Substitutions in a minibinder against a gamma-butyrobetaine hydroxylase-like domain

An exposed β-strand edge poses a twofold chemical problem. Its backbone amides and carbonyls need hydrogen-bond partners in register, while the nonpolar and charged side chains beside it need a complementary surface. The target here, a bacterial gamma-butyrobetaine hydroxylase-like N-terminal domain-containing protein, presents such a site to a 69-residue minibinder. All structures and binding outcomes described here are computed, not measured.

Target sequence: MTVAFQSGESFTFPAEYLRVMSPSAEVQGHSPLDRKTVGGKRSVGIVDLEQVGNYALKIIFDDQHDTGMYTWDLLYQLGRDHDALWAEYLGELEAKGLSRDVPGQA

Starting binder: QIPLNDENFKYLVVARVGDQVIVVFEYKGINYKLRISDDGSIIYEDPDKLSKDFEEKIKELAEILAAQQ

Modelled complex:
């Protein structure tokens, strides 16, 4: 997914990155301490996009995840900070013994 | 790095979905959603159609941004 902003900046987001960074309660929990590290999403794809008013984008994934509403500010932050957030995510996977791959694959 | 060259755009989003490209954008405060098939045909999610010239501009932008994915 690629987003071009009015500023002229554009960012390309892998579907996996959007999926594991989802703002949904299923990923973020009900408090900062409940945040989940989601693995097994290397091959996830996007199947649809839905605009939510003028403030957010709902992204629908092929694993039936459809509860993430990405504000435009969040998408900008995810684009700007991609390398740092991705490195942190990979470190979290390793620390928890999780993988980007579905269990039993690769 | 892709300038929209029109300050009436708030954003433009392009995603590949199978053989289609979904394009979502806000222009002059109005939300638009298009699907572009691999043959270049456009399917509107809204009954309101764009002008032919503006439609071709959107197809050009979508092709450029989809190529980055």
């Amino acid at each position: 997914m690629t987003v071009a902003f009015q500023s002229g900046e554009s960012f390309t987001f892998p579907a996996e990155y959007l999926r594991v960074m989802s703002p949904s309660a299923e990923v973020q929990g009900h408090s900062p301490l409940d945040r989940k590290t989601v693995g097994g999403k290397r091959s996830v794809g996007i199947v649809d996009l839905e605009q939510v008013g003028n403030y957010a984008l709902k992204i629908i994934f092929d694993d039936q995840h459809d509860t993430g509403m990405y504000t435009w500010d969040l998408l900008y932050q995810l684009g700007r900070d991609h390398d740092a957030l991705w490195a942190e995510y990979l470190g979290e996977l390793e620390a928890k013994g999780l993988s980007r791959d579905v269990p039993g694959q690769a | 790095q892709i300038p929209l060259n029109d300050e009436n755009f708030k954003y433009l989003v392009v995603a590949r979905v199978g053989d289609q490209v979904i394009v979502v954008f806000e222009y002059k405060g109005i939300n638009y959603k298009l699907r572009i098939s691999d043959d270049g045909s456009i399917i509107y999610e809204d009954p309101d159609k764009l002008s032919k010239d503006f439609e071709e501009k959107i197809k050009e932008l979508a092709e450029i941004l989809a190529a980055q994915q």

In the starting model, binder K10, L12 and V14 in the first strand pair backbone to backbone with target Q6, A4 and T2. Binder V13 sits among target M1, V3, L57 and W72. The second and third strands reach target L49 and Q51, and binder K33 and R35 form salt bridges with target D48. The binder's helix ends beside target T2.

Variant 1, I2P/L4I/F9L, leaves predicted affinity about the same as the start. All three positions lie in the binder's N-terminal loop. Proline gives up only faint contact with target G8 and S10, I4 settles against target A4, and L9 keeps the backbone hydrogen bond to target Q6. Binder Y11 gains contact with target F5 but loses its bond to target Q51. These changes may offset one another, and the starting design is kept.

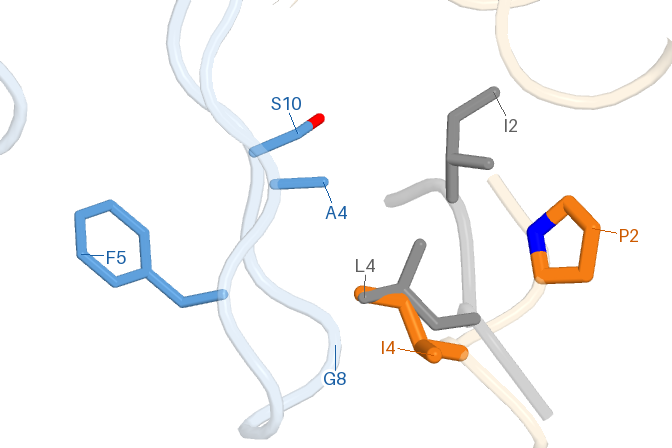
Binder L4I and I2P near target A4, F5, G8 and S10, with old side chains in gray, new ones in orange and target residues in blue. Each close-up shows one of several predicted models, with close polar atoms joined by dashes; a bond that most other predictions lack is treated as absent in the text.

With variant 2, K10E/A15Q, predicted affinity increases. In the first strand, E10 preserves the pairing with target Q6. Where alanine touched only target M1, Q15 also reaches target I46 and hydrogen-bonds to the M1 backbone. The longer polar side chain is a plausible source of the gain, although the charge reversal at position 10 may contribute. Both substitutions are carried forward in the best design so far.

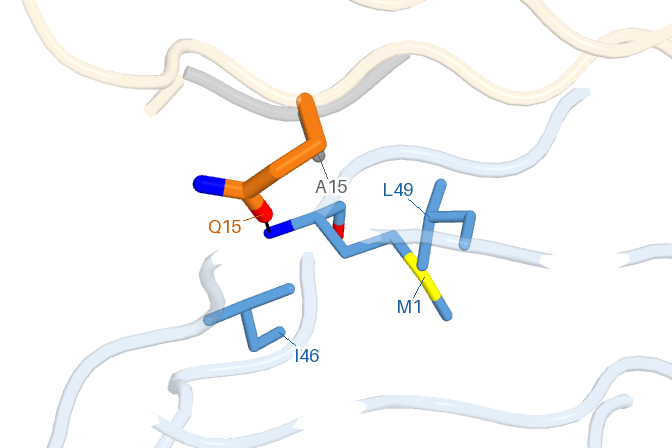
Binder A15Q beside target M1, I46 and L49.

Variant 3, I22L/Y32H, is expected to hurt. In the second strand, L22 turns a marginal contact into packing against target D48 and L49, and H32 in the third strand gains a backbone hydrogen bond to target Q51. However, binder Q1 and I2 lose the hydrogen bonds to target E9 and G8 that they make in the best design so far. The local contacts alone do not explain the decline, and neither substitution is kept.

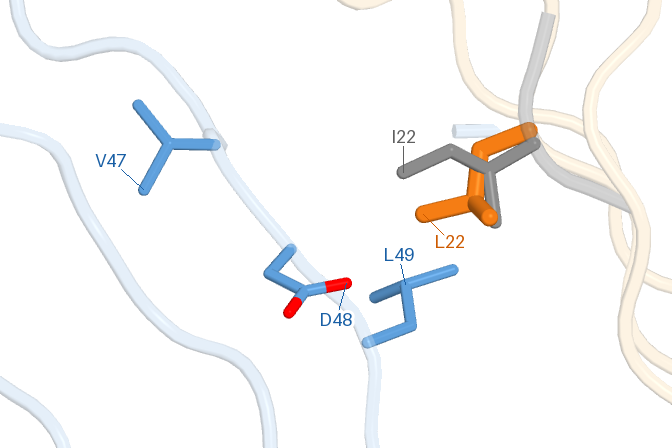
Binder I22L with target V47, D48 and L49.

For variant 4, L4I/I22L/Y32H, predicted affinity decreases relative to the best design so far. Isoleucine at loop position 4 rests on target A4 just as leucine did, and binder L22 and H32 repeat their contacts from variant 3. Changing the branching at position 4 does not rescue that pair, so the variant is set aside.

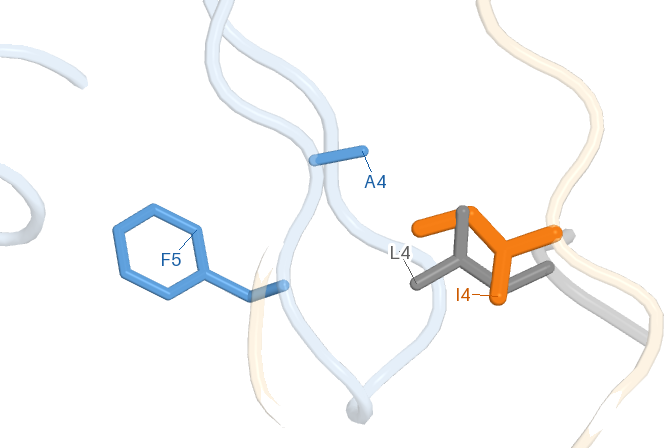
Binder L4I next to target A4 and F5.

Variant 5 introduces Y11L/F25L/R35M, and predicted affinity decreases sharply. Binder L11 still meets target W72 and adds target F5, but it has no hydroxyl to bond with target Q51. Position 25 in the second strand also loses its backbone bond to Q51, and neutral M35 in the third cannot replace the salt bridge to target D48. The combined loss of polar partners probably explains the drop, and the variant is discarded.

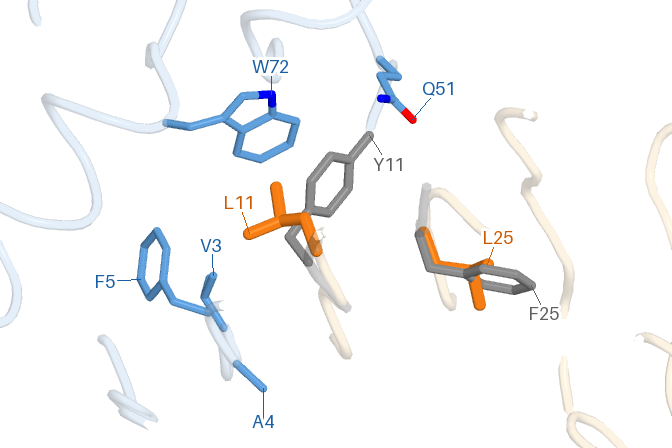
Binder Y11L and F25L with target F5, Q51, W72 and nearby residues.

Variant 6, E10Y/V13M/Q69M, is expected to hurt considerably and is not kept. Binder Y10 retains the strand pairing and leans on target Q6. M13 trades contact with target L57 for target L49, while M69 at the C-terminus loses the hydrogen bond to target T2. A long, flexible methionine may fit the nonpolar cluster less well than valine, but its effect cannot be separated from the other two.

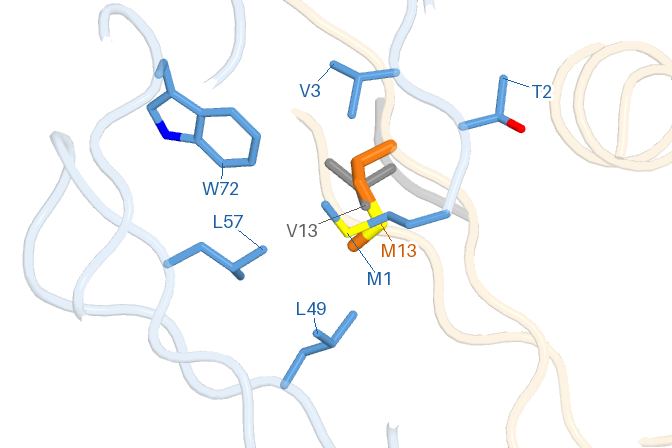
Binder V13M among target M1, V3, L49, L57 and W72.

In variant 7, I22L/Q68L, predicted affinity is essentially unchanged. L22 again fits against target D48 and L49, and binder Y32 gains the backbone bond to target Q51, so that bond does not require histidine. Helix position 68 only grazes target T2, S10 and T12 with either side chain. The comparison points to Y32H as the likelier liability in variants 3 and 4. The best design so far stands.

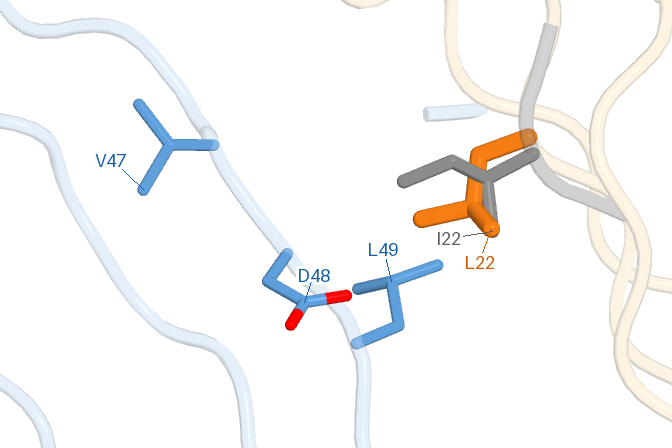
Binder I22L alongside target V47, D48 and L49.

Variant 8, V14L/V24H, brings a large decrease in predicted affinity. L14 maintains the backbone pairing with target T2. In the second strand, H24 leaves target L49 for target L57, and neighboring binder F25 loses its backbone bond to target Q51. A bulkier, polar ring may disturb a surface that valine covers neatly, though V14L could share the cost. Both valines stay.

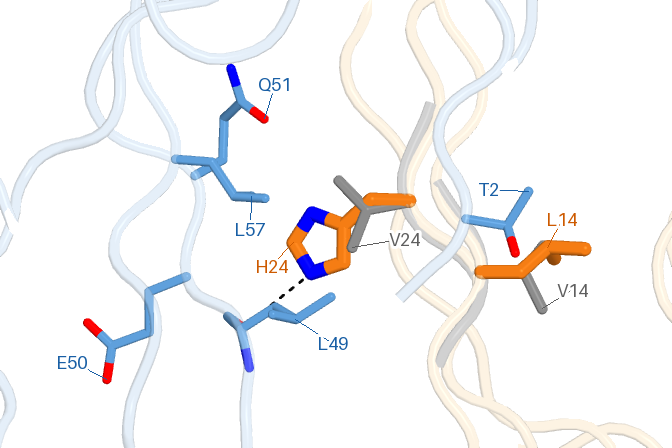
Binder V24H and V14L with target T2, L49, Q51 and L57.

With Q1Y/P3H/I22N, variant 9, predicted affinity decreases steeply. At the N-terminus, Y1 still lies against target G8 and E9 but loses the hydrogen bond to the E9 backbone, while H3 remains peripheral. N22 loses even the light contact with target L49, and binder R35 loses its salt bridge to target D48. Asparagine may be poorly suited to this partly nonpolar patch. None of the three is retained.

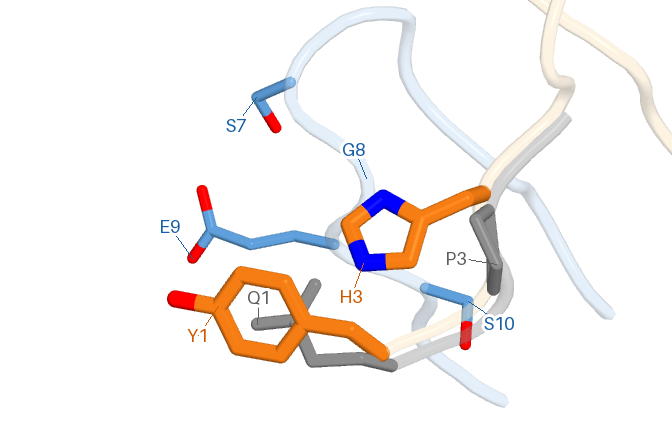
Binder Q1Y and P3H near target S7, G8, E9 and S10.

Variant 10, Q1I/L4A/L65F, is expected to hurt greatly. F65 in the helix keeps its contacts with target T2 and extends to target A4, while the shortened side chain at binder position 4 moves from target A4 to G8. Binder I1 makes no lasting contact, and binder I2 loses its hold on target G8 and S10. A loosened N-terminal loop may outweigh the added aromatic contact, and the variant is dropped.

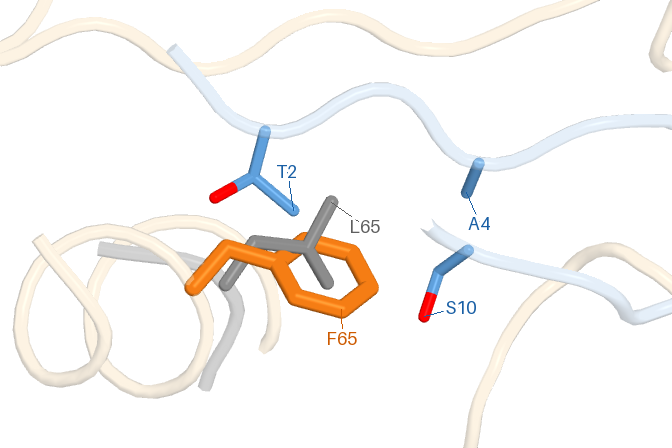
Binder L65F beside target T2, A4 and S10.

Variant 11 carries I2S/Q15V, and predicted affinity decreases. Serine touches target G8 but lacks isoleucine's backbone pairing there and its contact with target S10. V15 reaches target M1, I46 and L49, yet its side chain cannot hydrogen-bond to the M1 backbone. The extra nonpolar contact apparently does not cover these losses, so binder I2 and Q15 remain.

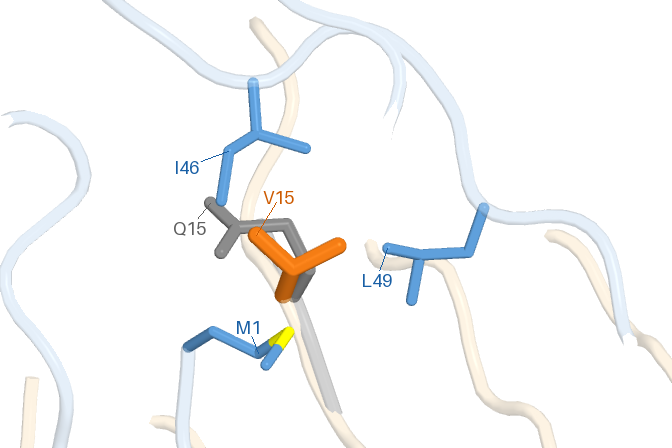
Binder Q15V with target M1, I46 and L49.

Variant 12, L12M/L65A, is expected neither to help nor to hurt. M12 in the first strand still pairs with target A4, and A65 in the helix still touches and bonds to target T2. Both hydrogen bonds use the binder's backbone, which may explain the tolerance. Binder Q68 gains a bond to target T12 as binder I2 loses one to target G8. The best design so far is unchanged.

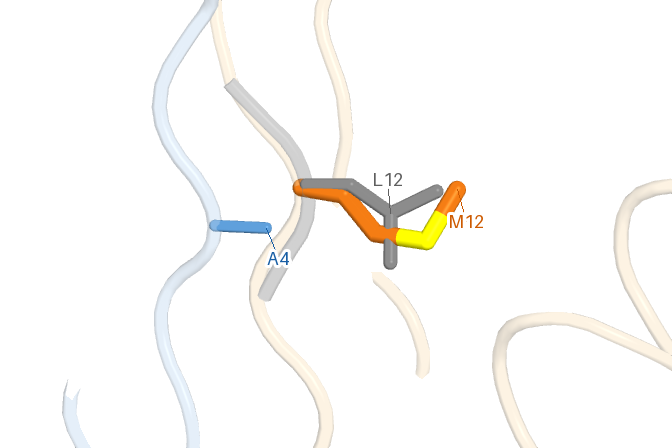
Binder L12M across from target A4.

For variant 13, L12W/Q15Y, the decrease in predicted affinity is large. W12 keeps the pairing with target A4, and Y15 shifts its hydrogen bond from the backbone of target M1 to that of I46. Binder Q1 and I2 lose their bonds to target E9 and G8. Two large rings may be hard to accommodate on the first strand, although the contacts do not clearly account for so large a drop. Neither is kept.

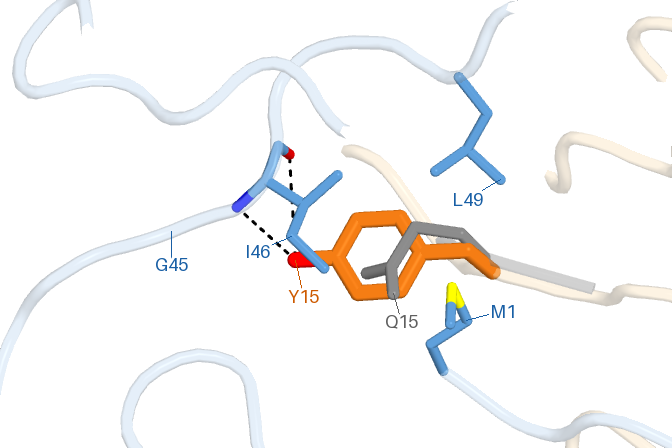
Binder Q15Y near target M1, G45, I46 and L49.

Variant 14, I2L/N31S/R35H, is expected to hurt and is set aside. Binder L2 disengages from target G8 and S10. In the third strand, serine seems too short to reproduce the hydrogen bonds of N31 to target Q51, G53 and N54. H35, shorter than arginine and mostly neutral, loses the salt bridge to target D48, which now has the like charge of binder E45 nearby. Any of these changes could contribute.

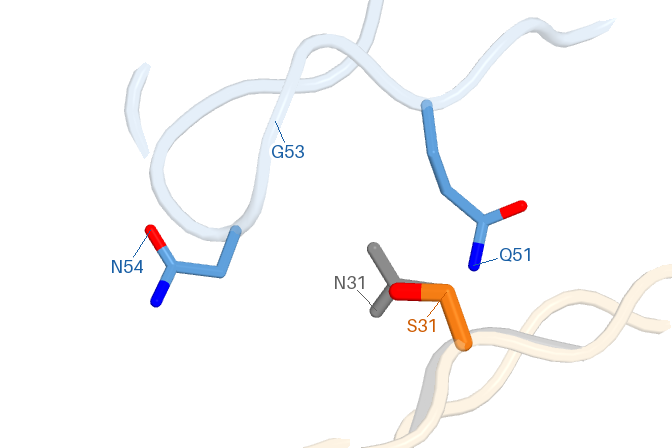
Binder N31S with target Q51, G53 and N54.

In variant 15, E26K/Y32H, predicted affinity decreases markedly. K26 in the second strand only brushes target N54, as glutamate did. H32 makes its backbone bond to target Q51, while the binder's N-terminus loses bonds to target G8 and E9. Every variant with Y32H has fared worse, so tyrosine may support the binder's own structure, but the local contacts leave the result unexplained. The pair is discarded.

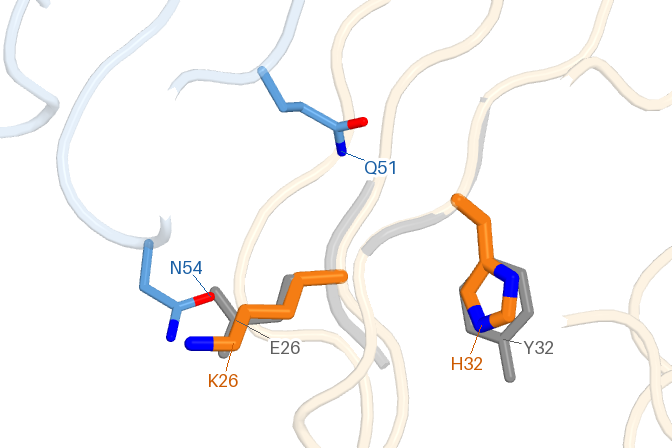
Binder Y32H and E26K near target Q51 and N54.

Variant 16, I22L/E26R/L65A, is expected to help. L22 lies against target D48 and L49, R26 rests on target N54 where glutamate scarcely reached, and A65 preserves the contacts with target T2. Binder Y32 gains its backbone bond to target Q51, although binder N31 loses its bond to N54. I22L and L65A each appeared in a neutral variant, which suggests a role for arginine or for the combination. All three join the best design so far.

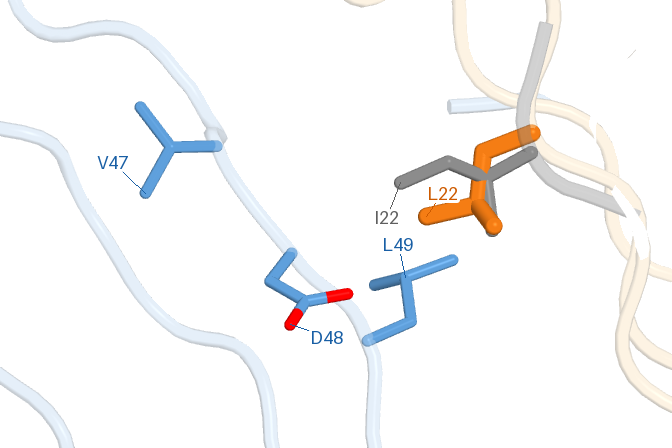
Binder I22L next to target V47, D48 and L49.

With variant 17, I2P/F9L, predicted affinity decreases. Binder I2 had been touching target A4 and S10 and pairing with target G8; proline, which has no backbone NH, keeps none of this. L9 loses the backbone bond to target Q6. Both substitutions were tolerated in variant 1, perhaps because I2 then had little to lose and the Q6 bond survived. Neither is adopted.

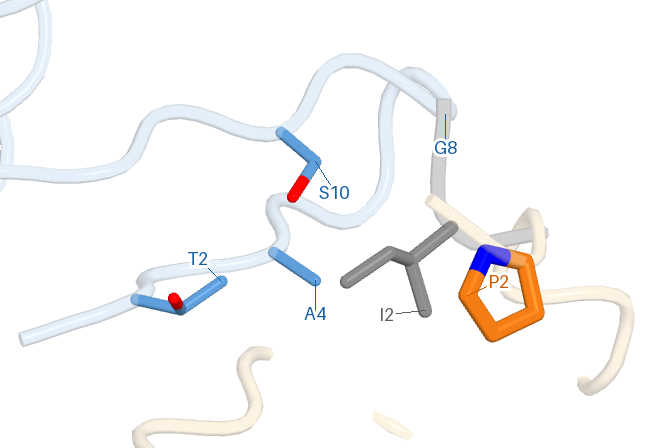
Binder I2P with target T2, A4, G8 and S10.

Variant 18, F9L/Q20S/Q68L, is expected to hurt substantially. Position 20 in the second strand has no stable target contact either way. L68 touches target T2 but forfeits the hydrogen bond that Q68 makes to target T12 in the best design so far, and binder A65 comes away from T2. Binder L9 and E10 both lose backbone bonds to target Q6. The interface appears to loosen at both ends of the paired strand, and the variant is dropped.

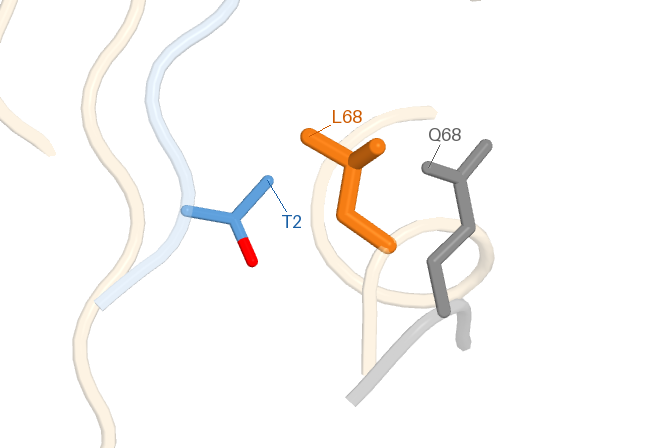
Binder Q68L beside target T2, with the old binder superimposed on the new pose.

Variant 19 combines I2P/L4I/Q68L, and predicted affinity decreases sharply. P2 touches target G8 without pairing to it, and I4 makes only glancing contact with target A4. L68 again exchanges the bond to target T12 for contact with T2 as binder A65 disengages. Q68L was tolerated in variant 7, possibly because there was no T12 bond to lose and position 65 was still leucine. These substitutions are not kept.

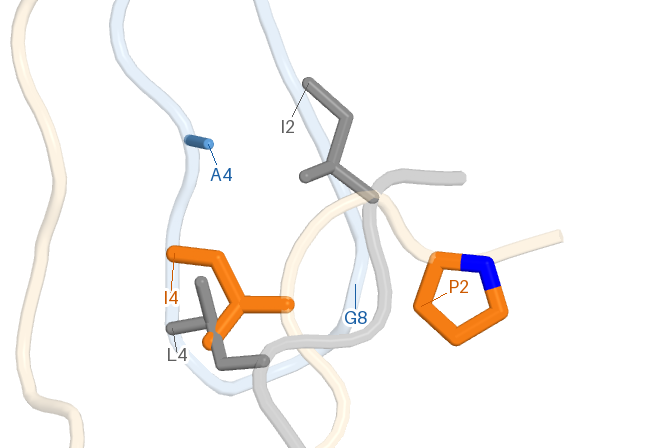
Binder I2P and L4I near target A4 and G8, with the old binder overlaid on the new pose.

The best design overall is variant 16, which carries K10E/A15Q/I22L/E26R/L65A and has higher predicted affinity than the start. Its interface is modelled with confidence.

Final binder: QIPLNDENFEYLVVQRVGDQVLVVFRYKGINYKLRISDDGSIIYEDPDKLSKDFEEKIKELAEIAAAQQ

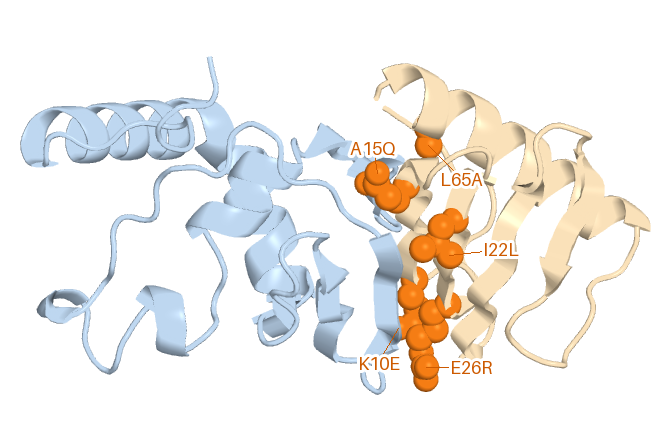
The whole final complex, with the target in pale blue, the binder in pale orange and side chains that differ from the start as orange spheres.

Against this target, the predictions favor a binder strand whose positions 10, 12 and 14 pair with target Q6, A4 and T2, supported by modestly sized aliphatic side chains: valine at 13 in the cluster around target W72, valine at 24 and leucine at 22 against target L49. Around this core they favor polar groups with enough reach. Binder Q15 bonds to the backbone of target M1, binder Y11 and N31 engage target Q51 and G53, binder R26 meets target N54, and binder K33 and R35 complement target D48. At the edges, binder I2 and F9 hold the target loop around Q6 and G8, while binder Q68 and Q69 bond to target T12 and T2. Alanine suffices at binder position 65.

The predictions disfavor variants that put larger side chains at binder positions 13, 14 and 24, aromatic rings at 12 and 15, asparagine at 22 or histidine at 32. They also disfavor removing the positive charge at 35, or replacing I2 or Q68 once these engage the target. Because every variant changes several residues, these preferences are inferences, and an added contact is expected to be of little use if it costs the hydrogen bonds and salt bridges around it.